The target is the endoribonuclease YbeY from Coriobacteriales, or possibly one domain of it. Its site combines exposed strands, a helix and several acidic loops, and the starting design, a 63-residue minibinder, meets it mainly with two helices.

Target sequence: MTVSVDIFCEDGVVAPLAQDEIENLALTVLQDRQVTRDCCISLSFVSDKSIAELNERWRMISAPTDVLSFEMEHPDDPDLLDNEHCELGDIVIAPAYVQAQAQTFGTSFNDEVRLMLVHGVLHLMGYDHMEEDEAHVMQGIEDRLLQQIPTDKTLTTVVLTRHREEGMEGSTHA

Starting design: RRYKRRALKLLKAAGGNPRLVIHAHLLLRRVLRKEKESDDEEEREELRSLAEEVEEAFERANQ

Predicted starting complex, target first:
């Protein structure tokens, strides 16, 4: 199976990771979840203002956030033809917001982006942490995947815990 | 080609699913960026036409 990630950056926003690394991260998540169908993901790196506008318009929350995900299709959808690619949906990340969080917590900016990509792909596949049991499953998958990907620091688990406690996950779907 | 395939999936669903409006919105941003950056006038015309189709279909469905 393959995954293609179409990266869009707003004017003045720079993608924090190379195309190949982003696609390898997405592939790692999909393979861990035993996806066999070829998939496509649309990834946007946007300003804090833009993600706040999306958050308000589509989530009815007037605040910036670090990541939003909007699922479209699922790899197991019965309507997909056998050779048809799955359009998983859109992930939107605000790198400046993420950078400020990384500075506040003393963590690696790139590791925070890596975690958000892993997290966003799991959300596109329908994982959710609104309920305690689902949150534990998703957290376990994220922790296992963090051991497989190259990271800059060993403190990524602490960052994930803080990120989850601040309620970011509750704003991405509902 | 990828934009065309994705647009066709969205247009097929345009008649009733408001959750797809965000995907159309984000696709339009990509198509318009690529149209603006293209040096090939034939490609620019194709991208402009695709953007107009997606925009019209989803504006009508959103109303």
């Amino acid at each position: 199976m393959t995954v293609s990630v179409d990266i869009f950056c707003e004017d003045g926003v720079v993608a924090p990771l190379a195309q190949d690394e982003i696609e390898n991260l997405a592939l790692t998540v999909l393979q861990d979840r035993q996806v066999t169908r070829d998939c496509c993901i649309s990834l946007s790196f946007v300003s804090d203002k833009s993600i706040a506008e999306l958050n308000e318009r589509w989530r009815m929350i007037s605040a910036p956030t670090d990541v939003l995900s909007f699922e479209m299709e699922h790899p197991d959808d019965p309507d997909l033809l056998d050779n048809e690619h799955c359009e998983l949906g859109d992930i939107v990340i605000a790198p400046a917001y993420v950078q400020a969080q990384a500075q506040t917590f003393g963590t690696s900016f790139n590791d925070e982006v890596r975690l958000m990509l892993v997290h966003g792909v799991l959300h596109l596949m329908g994982y959710d942490h609104m309920e305690e049991d689902e949150a534990h499953v998703m957290q376990g998958i994220e922790d296992r995947l963090l051991q497989q990907i190259p990271t800059d620091k060993t403190l990524t688990t602490v960052v994930l815990t803080r990120h989850r406690e601040e309620g970011m996950e509750g704003s991405t779907h509902a | 080609r990828r934009y065309k395939r994705r647009a066709l999936k969205l247009l097929k669903a345009a008649g009733g699913n408001p959750r797809l409006v965000i995907h159309a919105h984000l696709l339009l941003r990509r198509v318009l960026r690529k149209e603006k950056e293209s040096d090939d006038e034939e490609e620019r015309e194709e991208l402009r036409s695709l953007a107009e189709e997606v925009e019209e279909a989803f504006e009508r469905a959103n109303q």

Every structure and binding effect here is a computational prediction, and none is a laboratory measurement. All mutations are in the binder, and each variant is built on and compared with the best design so far.

Binder L10 rests against target M72, and binder I22 against target W58 and F70. Are L10R and I22A together likely to harm predicted binding? Yes, likely very harmful. No reliable bound arrangement emerges. Alanine may leave a gap beside the two aromatic rings, although either mutation could be responsible.

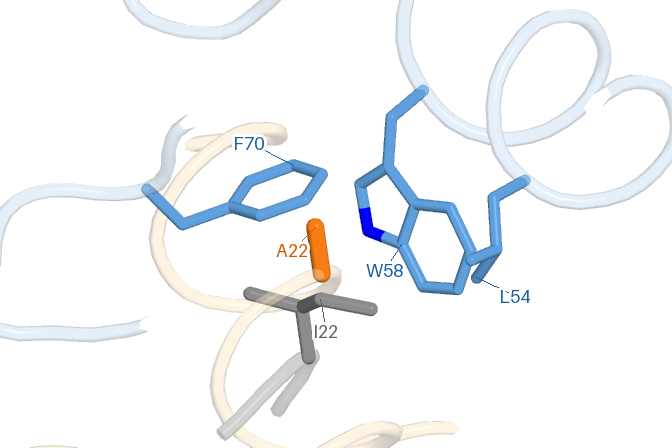
I22A near target L54, W58 and F70, with the old side chain gray, the new one orange and target residues blue. Each close-up shows one of several predicted models, with close polar atoms joined by dashes; the text follows the consensus of the predictions, so the two can differ.

Binder Y3 touches target D6. Binder H23 nestles among target F70, E71, M72 and G89, hydrogen bonding to D90 and the E71 backbone. Is the Y3H, H23R variant predicted to bind more tightly, and so worth synthesizing? No, it is expected to bind far worse. Its placement is uncertain. Arginine may be too long for the histidine's niche, though Y3H could also contribute.

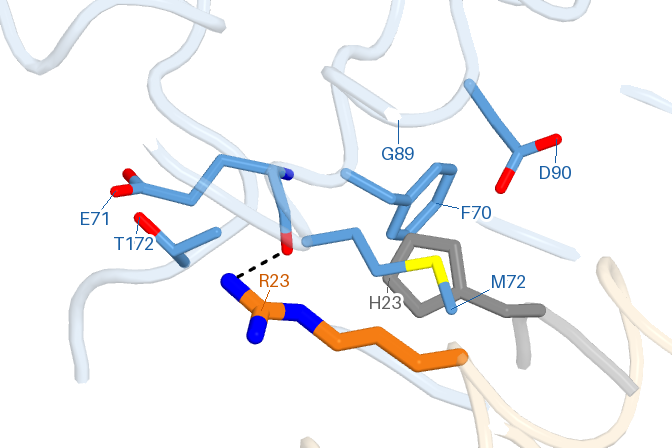
H23R with target F70, E71, M72, G89 and D90.

Binder R6 hydrogen bonds to target S42 and forms a salt bridge with E87, while binder P18 grazes target W58. Which direction does predicted binding move with R6A and P18F? Downward. The complex cannot be modelled with confidence. Alanine cannot make the arginine's polar bonds, which may matter, as may the bulky new ring.

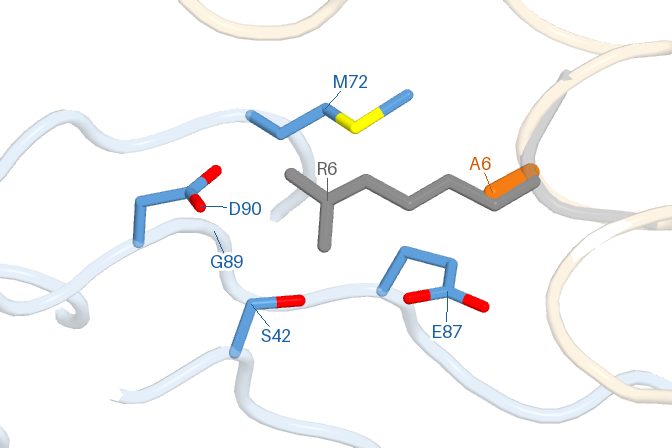
R6A with target S42, M72 and E87.

Binder L20 brushes target M72, binder H25 brushes target L54, and binder F58 has no lasting contact. Are L20I, H25Q and F58Y expected to hurt binding? No, likely beneficial, and this becomes the best design so far. I20 makes no regular contact, while Q25 and Y58 lightly touch target R57. Elsewhere, binder R19 settles against target F70 and E71, and H23 gains a hydrogen bond to the F70 backbone, though R2 and R30 lose packing with target D6. A subtly better seating may explain the gain, but no single mutation can claim it.

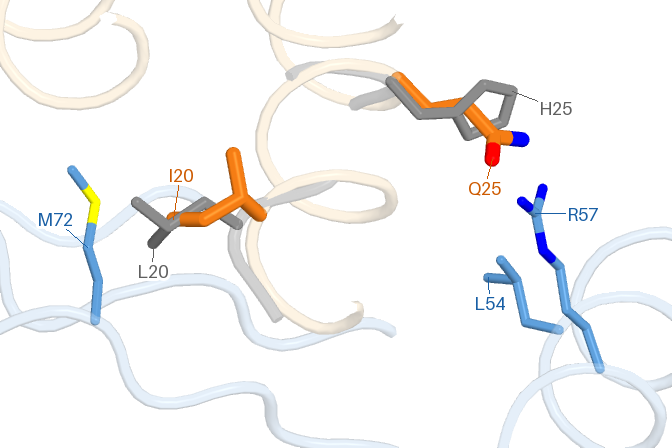
H25Q and L20I with target L54, R57 and M72.

Neither A13 nor L27 of the binder keeps in touch with the target. Is the A13K, L27M variant worth making? Yes, likely worth it: predicted binding improves, and both mutations carry forward. K13 reaches target M72 and forms a salt bridge with E73, while M27 stays out of contact. A positive charge beside this acidic loop plausibly helps, even though binder R19 loses its recent packing and R30 a salt bridge to target D90. M27 could also act through the fold.

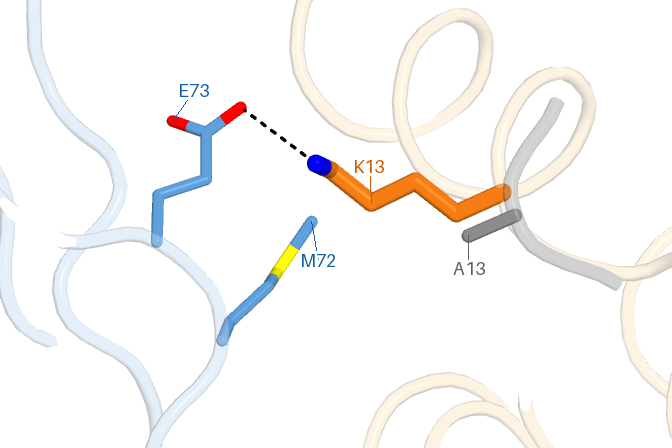
A13K with target M72 and E73.

Binder R2 engages target C40, I41 and E87, H23 bonds to target D90 and the F70 and E71 backbone, and R29 lies against target F8 while pairing with E10. Where does predicted binding go with R2N, H23S and R29A? Sharply downward. No dependable binding position is found. Shortening three interface side chains probably removes too many anchors at once.

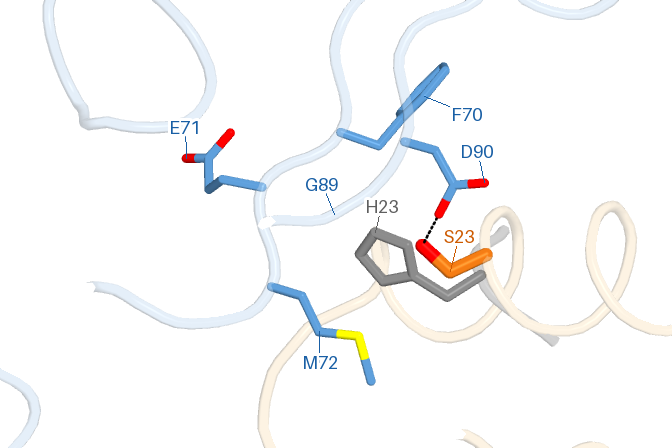
H23S with target F70, E71, M72, G89 and D90.

Binder R5 touches target H85 and pairs with E87, R19 only skims target E71, and R29 holds target F8 and E10. Are R5A, R19I and R29L predicted to harm binding? Yes, likely harmful. A5 falls out of contact, I19 leans on target F70, and L29 keeps F8 but loses E10. The added hydrophobic contact apparently cannot repay two lost salt bridges.

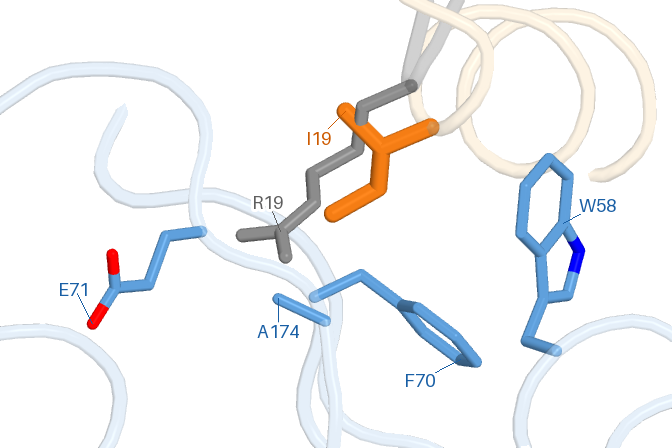
R19I with target W58, F70 and E71.

Binder P18 and R19 make only glancing contact, with target W58 and E71 respectively. Would P18A with R19K be worth synthesizing? No, it is predicted to bind much worse. Yet A18 now rests on target W58, and K19 meets W58 and F70 and forms a salt bridge with E71. Binder K13 loses its bridge to target E73, and V21 trades target W58 for R57. These contacts do not explain so large a drop; perhaps proline helps shape this end of the second helix.

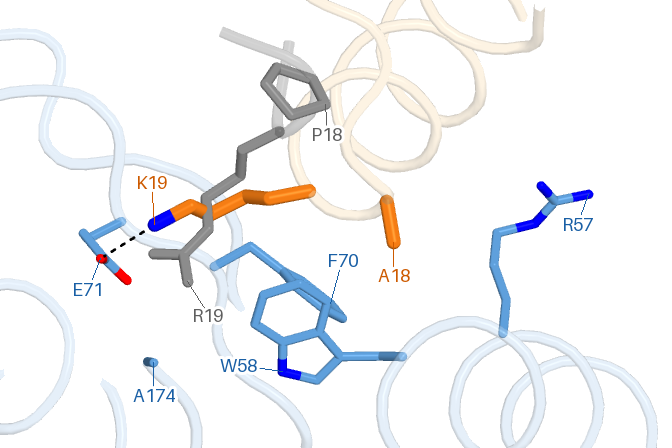
R19K and P18A with target R57, W58, F70 and E71.

Binder L10 still sits against target M72, and R19 still skims target E71. Which way does predicted binding move with L10R and R19E? Upward, and both join the best design so far. R10 keeps the M72 contact, bonds to its backbone, touches target E73 and pairs with D77. E19 lies against target W58 and F70 and hydrogen bonds to the E71 backbone. The binder also shifts: K4 picks up target D6 and S42, while R6 leaves S42 and pairs with E73. Arginine seems well suited to the acidic loop, though the credit cannot be divided. Its success here also points to I22A as the earlier problem, with the caution that the background has changed.

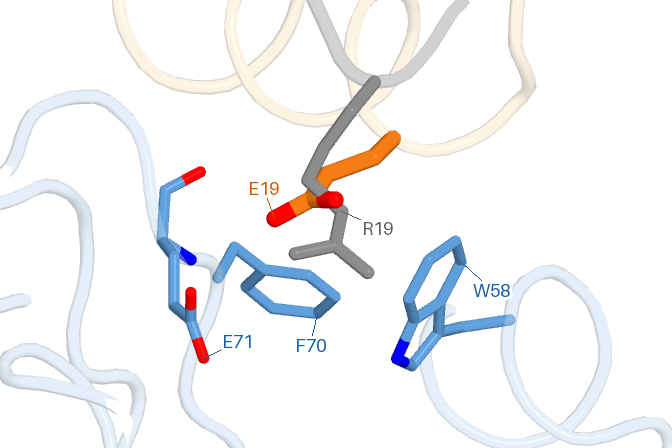
R19E with target W58, F70 and E71.

Binder L26 lies against target D90, and binder L47, in the third helix, has no sustained contact. Are L26V and L47A likely to be harmful? Yes, predicted binding falls steeply. The variant has no convincing docked position. Valine is shorter and less comfortable in a helix, and alanine might weaken the binder's own core.

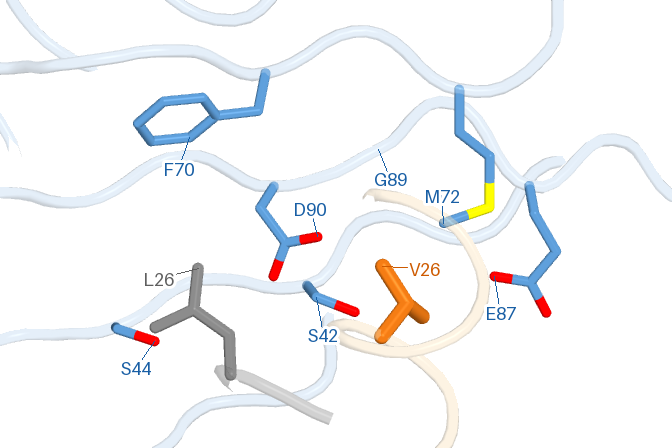
L26V, laid onto the earlier design's pose, with target S44, F70 and D90.

Binder R33 lies along target F8, bonds to the C9 backbone and pairs with D11, while binder A61 stays clear of the target. Is the R33H, A61L variant worth making? No, it is expected to bind far worse. How it would sit is unclear. Histidine lacks arginine's reach and dependable charge, although the larger leucine might also disturb the fold.

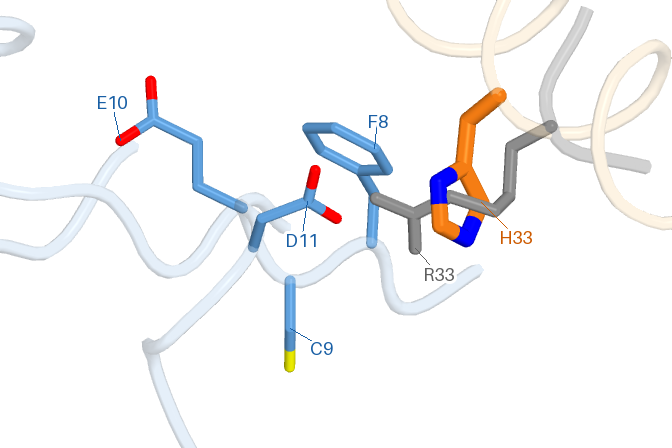
R33H with target F8, C9, E10 and D11.

Binder E19 contacts target W58, F70 and the E71 backbone, and I22 fits among target L54, W58 and F70. In which direction do E19Q and I22F move predicted binding? Far downward. No trustworthy complex results. Glutamine keeps glutamate's shape, so crowding by phenylalanine is a tempting explanation, but the lost charge may matter too.

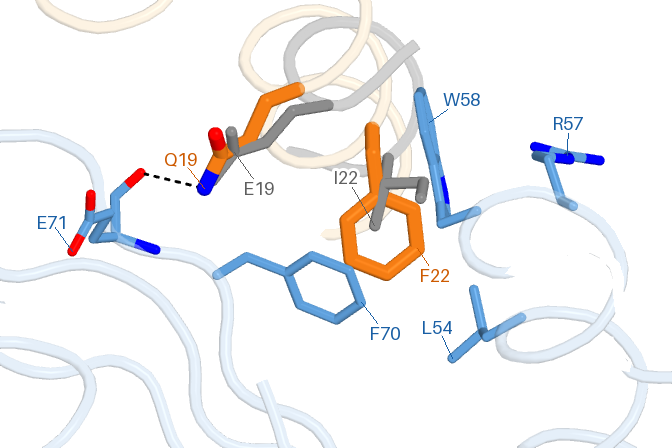
I22F and E19Q with target L54, R57, W58, F70 and E71.

Binder I22 fills that same hydrophobic patch, L26 touches target D90, and R29 holds target F8 and E10. Is trimming them with I22A, L26V and R29A expected to hurt binding? Yes, likely a great deal. A22 keeps target W58 and F70 but loses L54, V26 touches L54, D90 and V92, and A29 retains only a trace of F8. Binder Y3 and K4 let go of target D6. Despite new contacts elsewhere, including salt bridges from binder R30 and K34, the smaller side chains probably fill the interface less well.

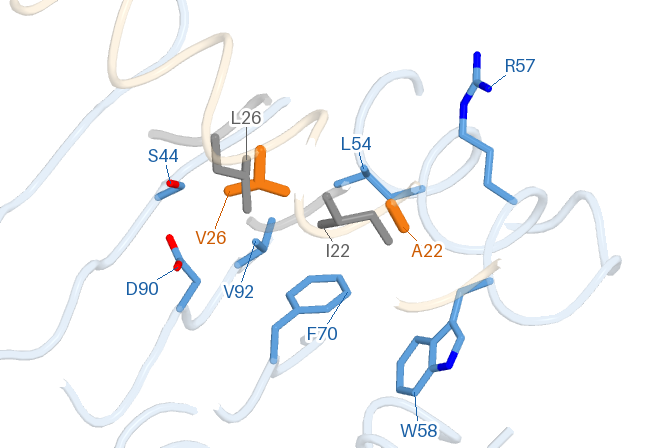
L26V and I22A with target L54, W58, F70, D90 and V92.

Binder I22 and H23 together span target L54, W58, F70, E71, M72 and D90, whereas binder S49 has no stable contact. Is a variant with I22A, H23S and S49E worth synthesizing? No, it is predicted to bind much more weakly. The prediction settles on no clear arrangement. Shrinking two neighbors likely hollows out the center of the interface, and the effect of S49E is unknown.

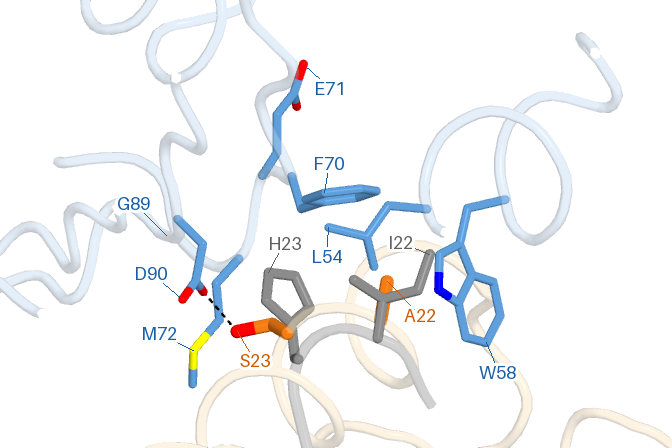
H23S and I22A with target L54, W58, F70, E71, M72 and D90.

Binder R6 now pairs with target E73 and E84 and bonds to the H85 backbone, L26 meets target D90, and R29 pairs with target E10. Where do R6F, L26F and R29Q take predicted binding? Steeply downward. The binder cannot be placed reliably. Two positive charges facing acidic residues disappear, and a ring at position 26 may not fit.

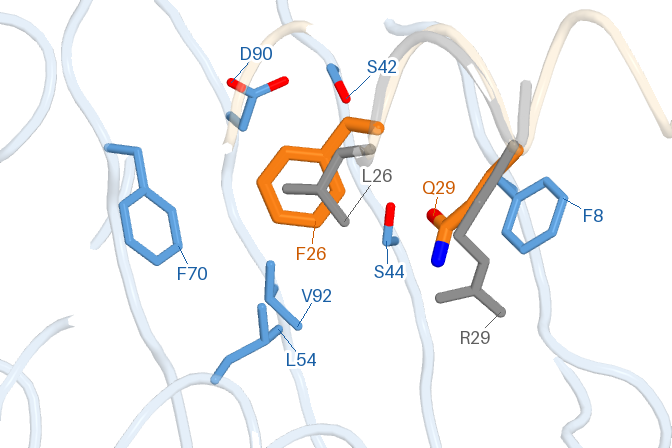
L26F and R29Q with target F8, S44, F70 and D90.

Binder H23 contacts target F70, E71, M72 and D90, and R33 contacts target F8, C9 and D11. Are H23S and R33H likely to harm predicted binding? Yes, likely severely. S23 keeps only a hydrogen bond to target D90, while H33 touches F8 and replaces the D11 salt bridge with a hydrogen bond. The binder shifts, and R6 trades target E73 for D6, S42 and E87. Keeping a polar partner is apparently insufficient when packing and charge pairing are lost.

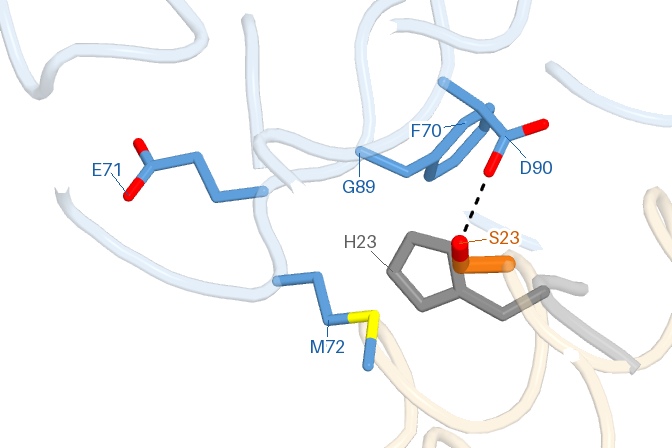
H23S with target F70, E71, M72, G89 and D90.

The best design overall carries L10R, A13K, R19E, L20I, H25Q, L27M and F58Y. It is predicted to bind far better than the starting design, with a confidently modelled interface.

Final design: RRYKRRALKRLKKAGGNPEIVIHAQLMLRRVLRKEKESDDEEEREELRSLAEEVEEAYERANQ

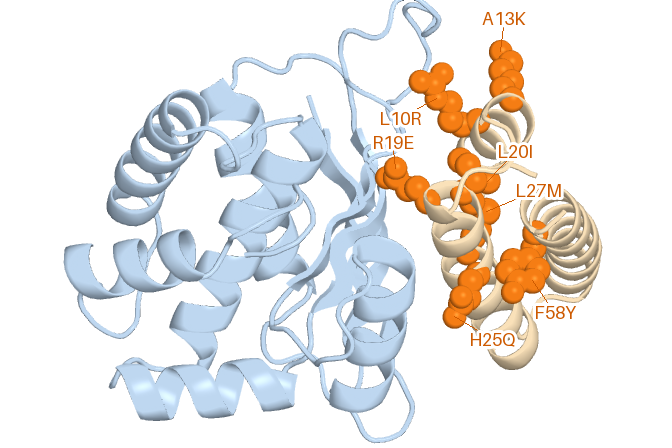
The final complex, with the target pale blue, the binder pale orange and side chains that differ from the start as orange spheres.

So what does this target want? At the center, the predictions favor a medium-sized hydrophobic residue at binder position 22, with I22 against target L54, W58 and F70. They favor H23 for combining packing with bonds to target D90 and the E71 backbone, and L26 beside D90. Nearby, binder P18 and E19 cover target W58, and Q25 bonds to target R57.

On the flanks, the predictions favor long, positive side chains. Binder R6 and R10 engage target E73, D77 and E84. Binder R29, R30 and R33 lie around target F8 and pair with E10, D6 and D11 respectively, while Y3 and K4 also hold D6.

The predictions argue against shrinking or enlarging positions 22, 23 and 26, and against removing the arginines at 6, 29 and 33. Because every variant combines mutations, these preferences are inferred from patterns, and a new contact alone is no assurance of better predicted binding.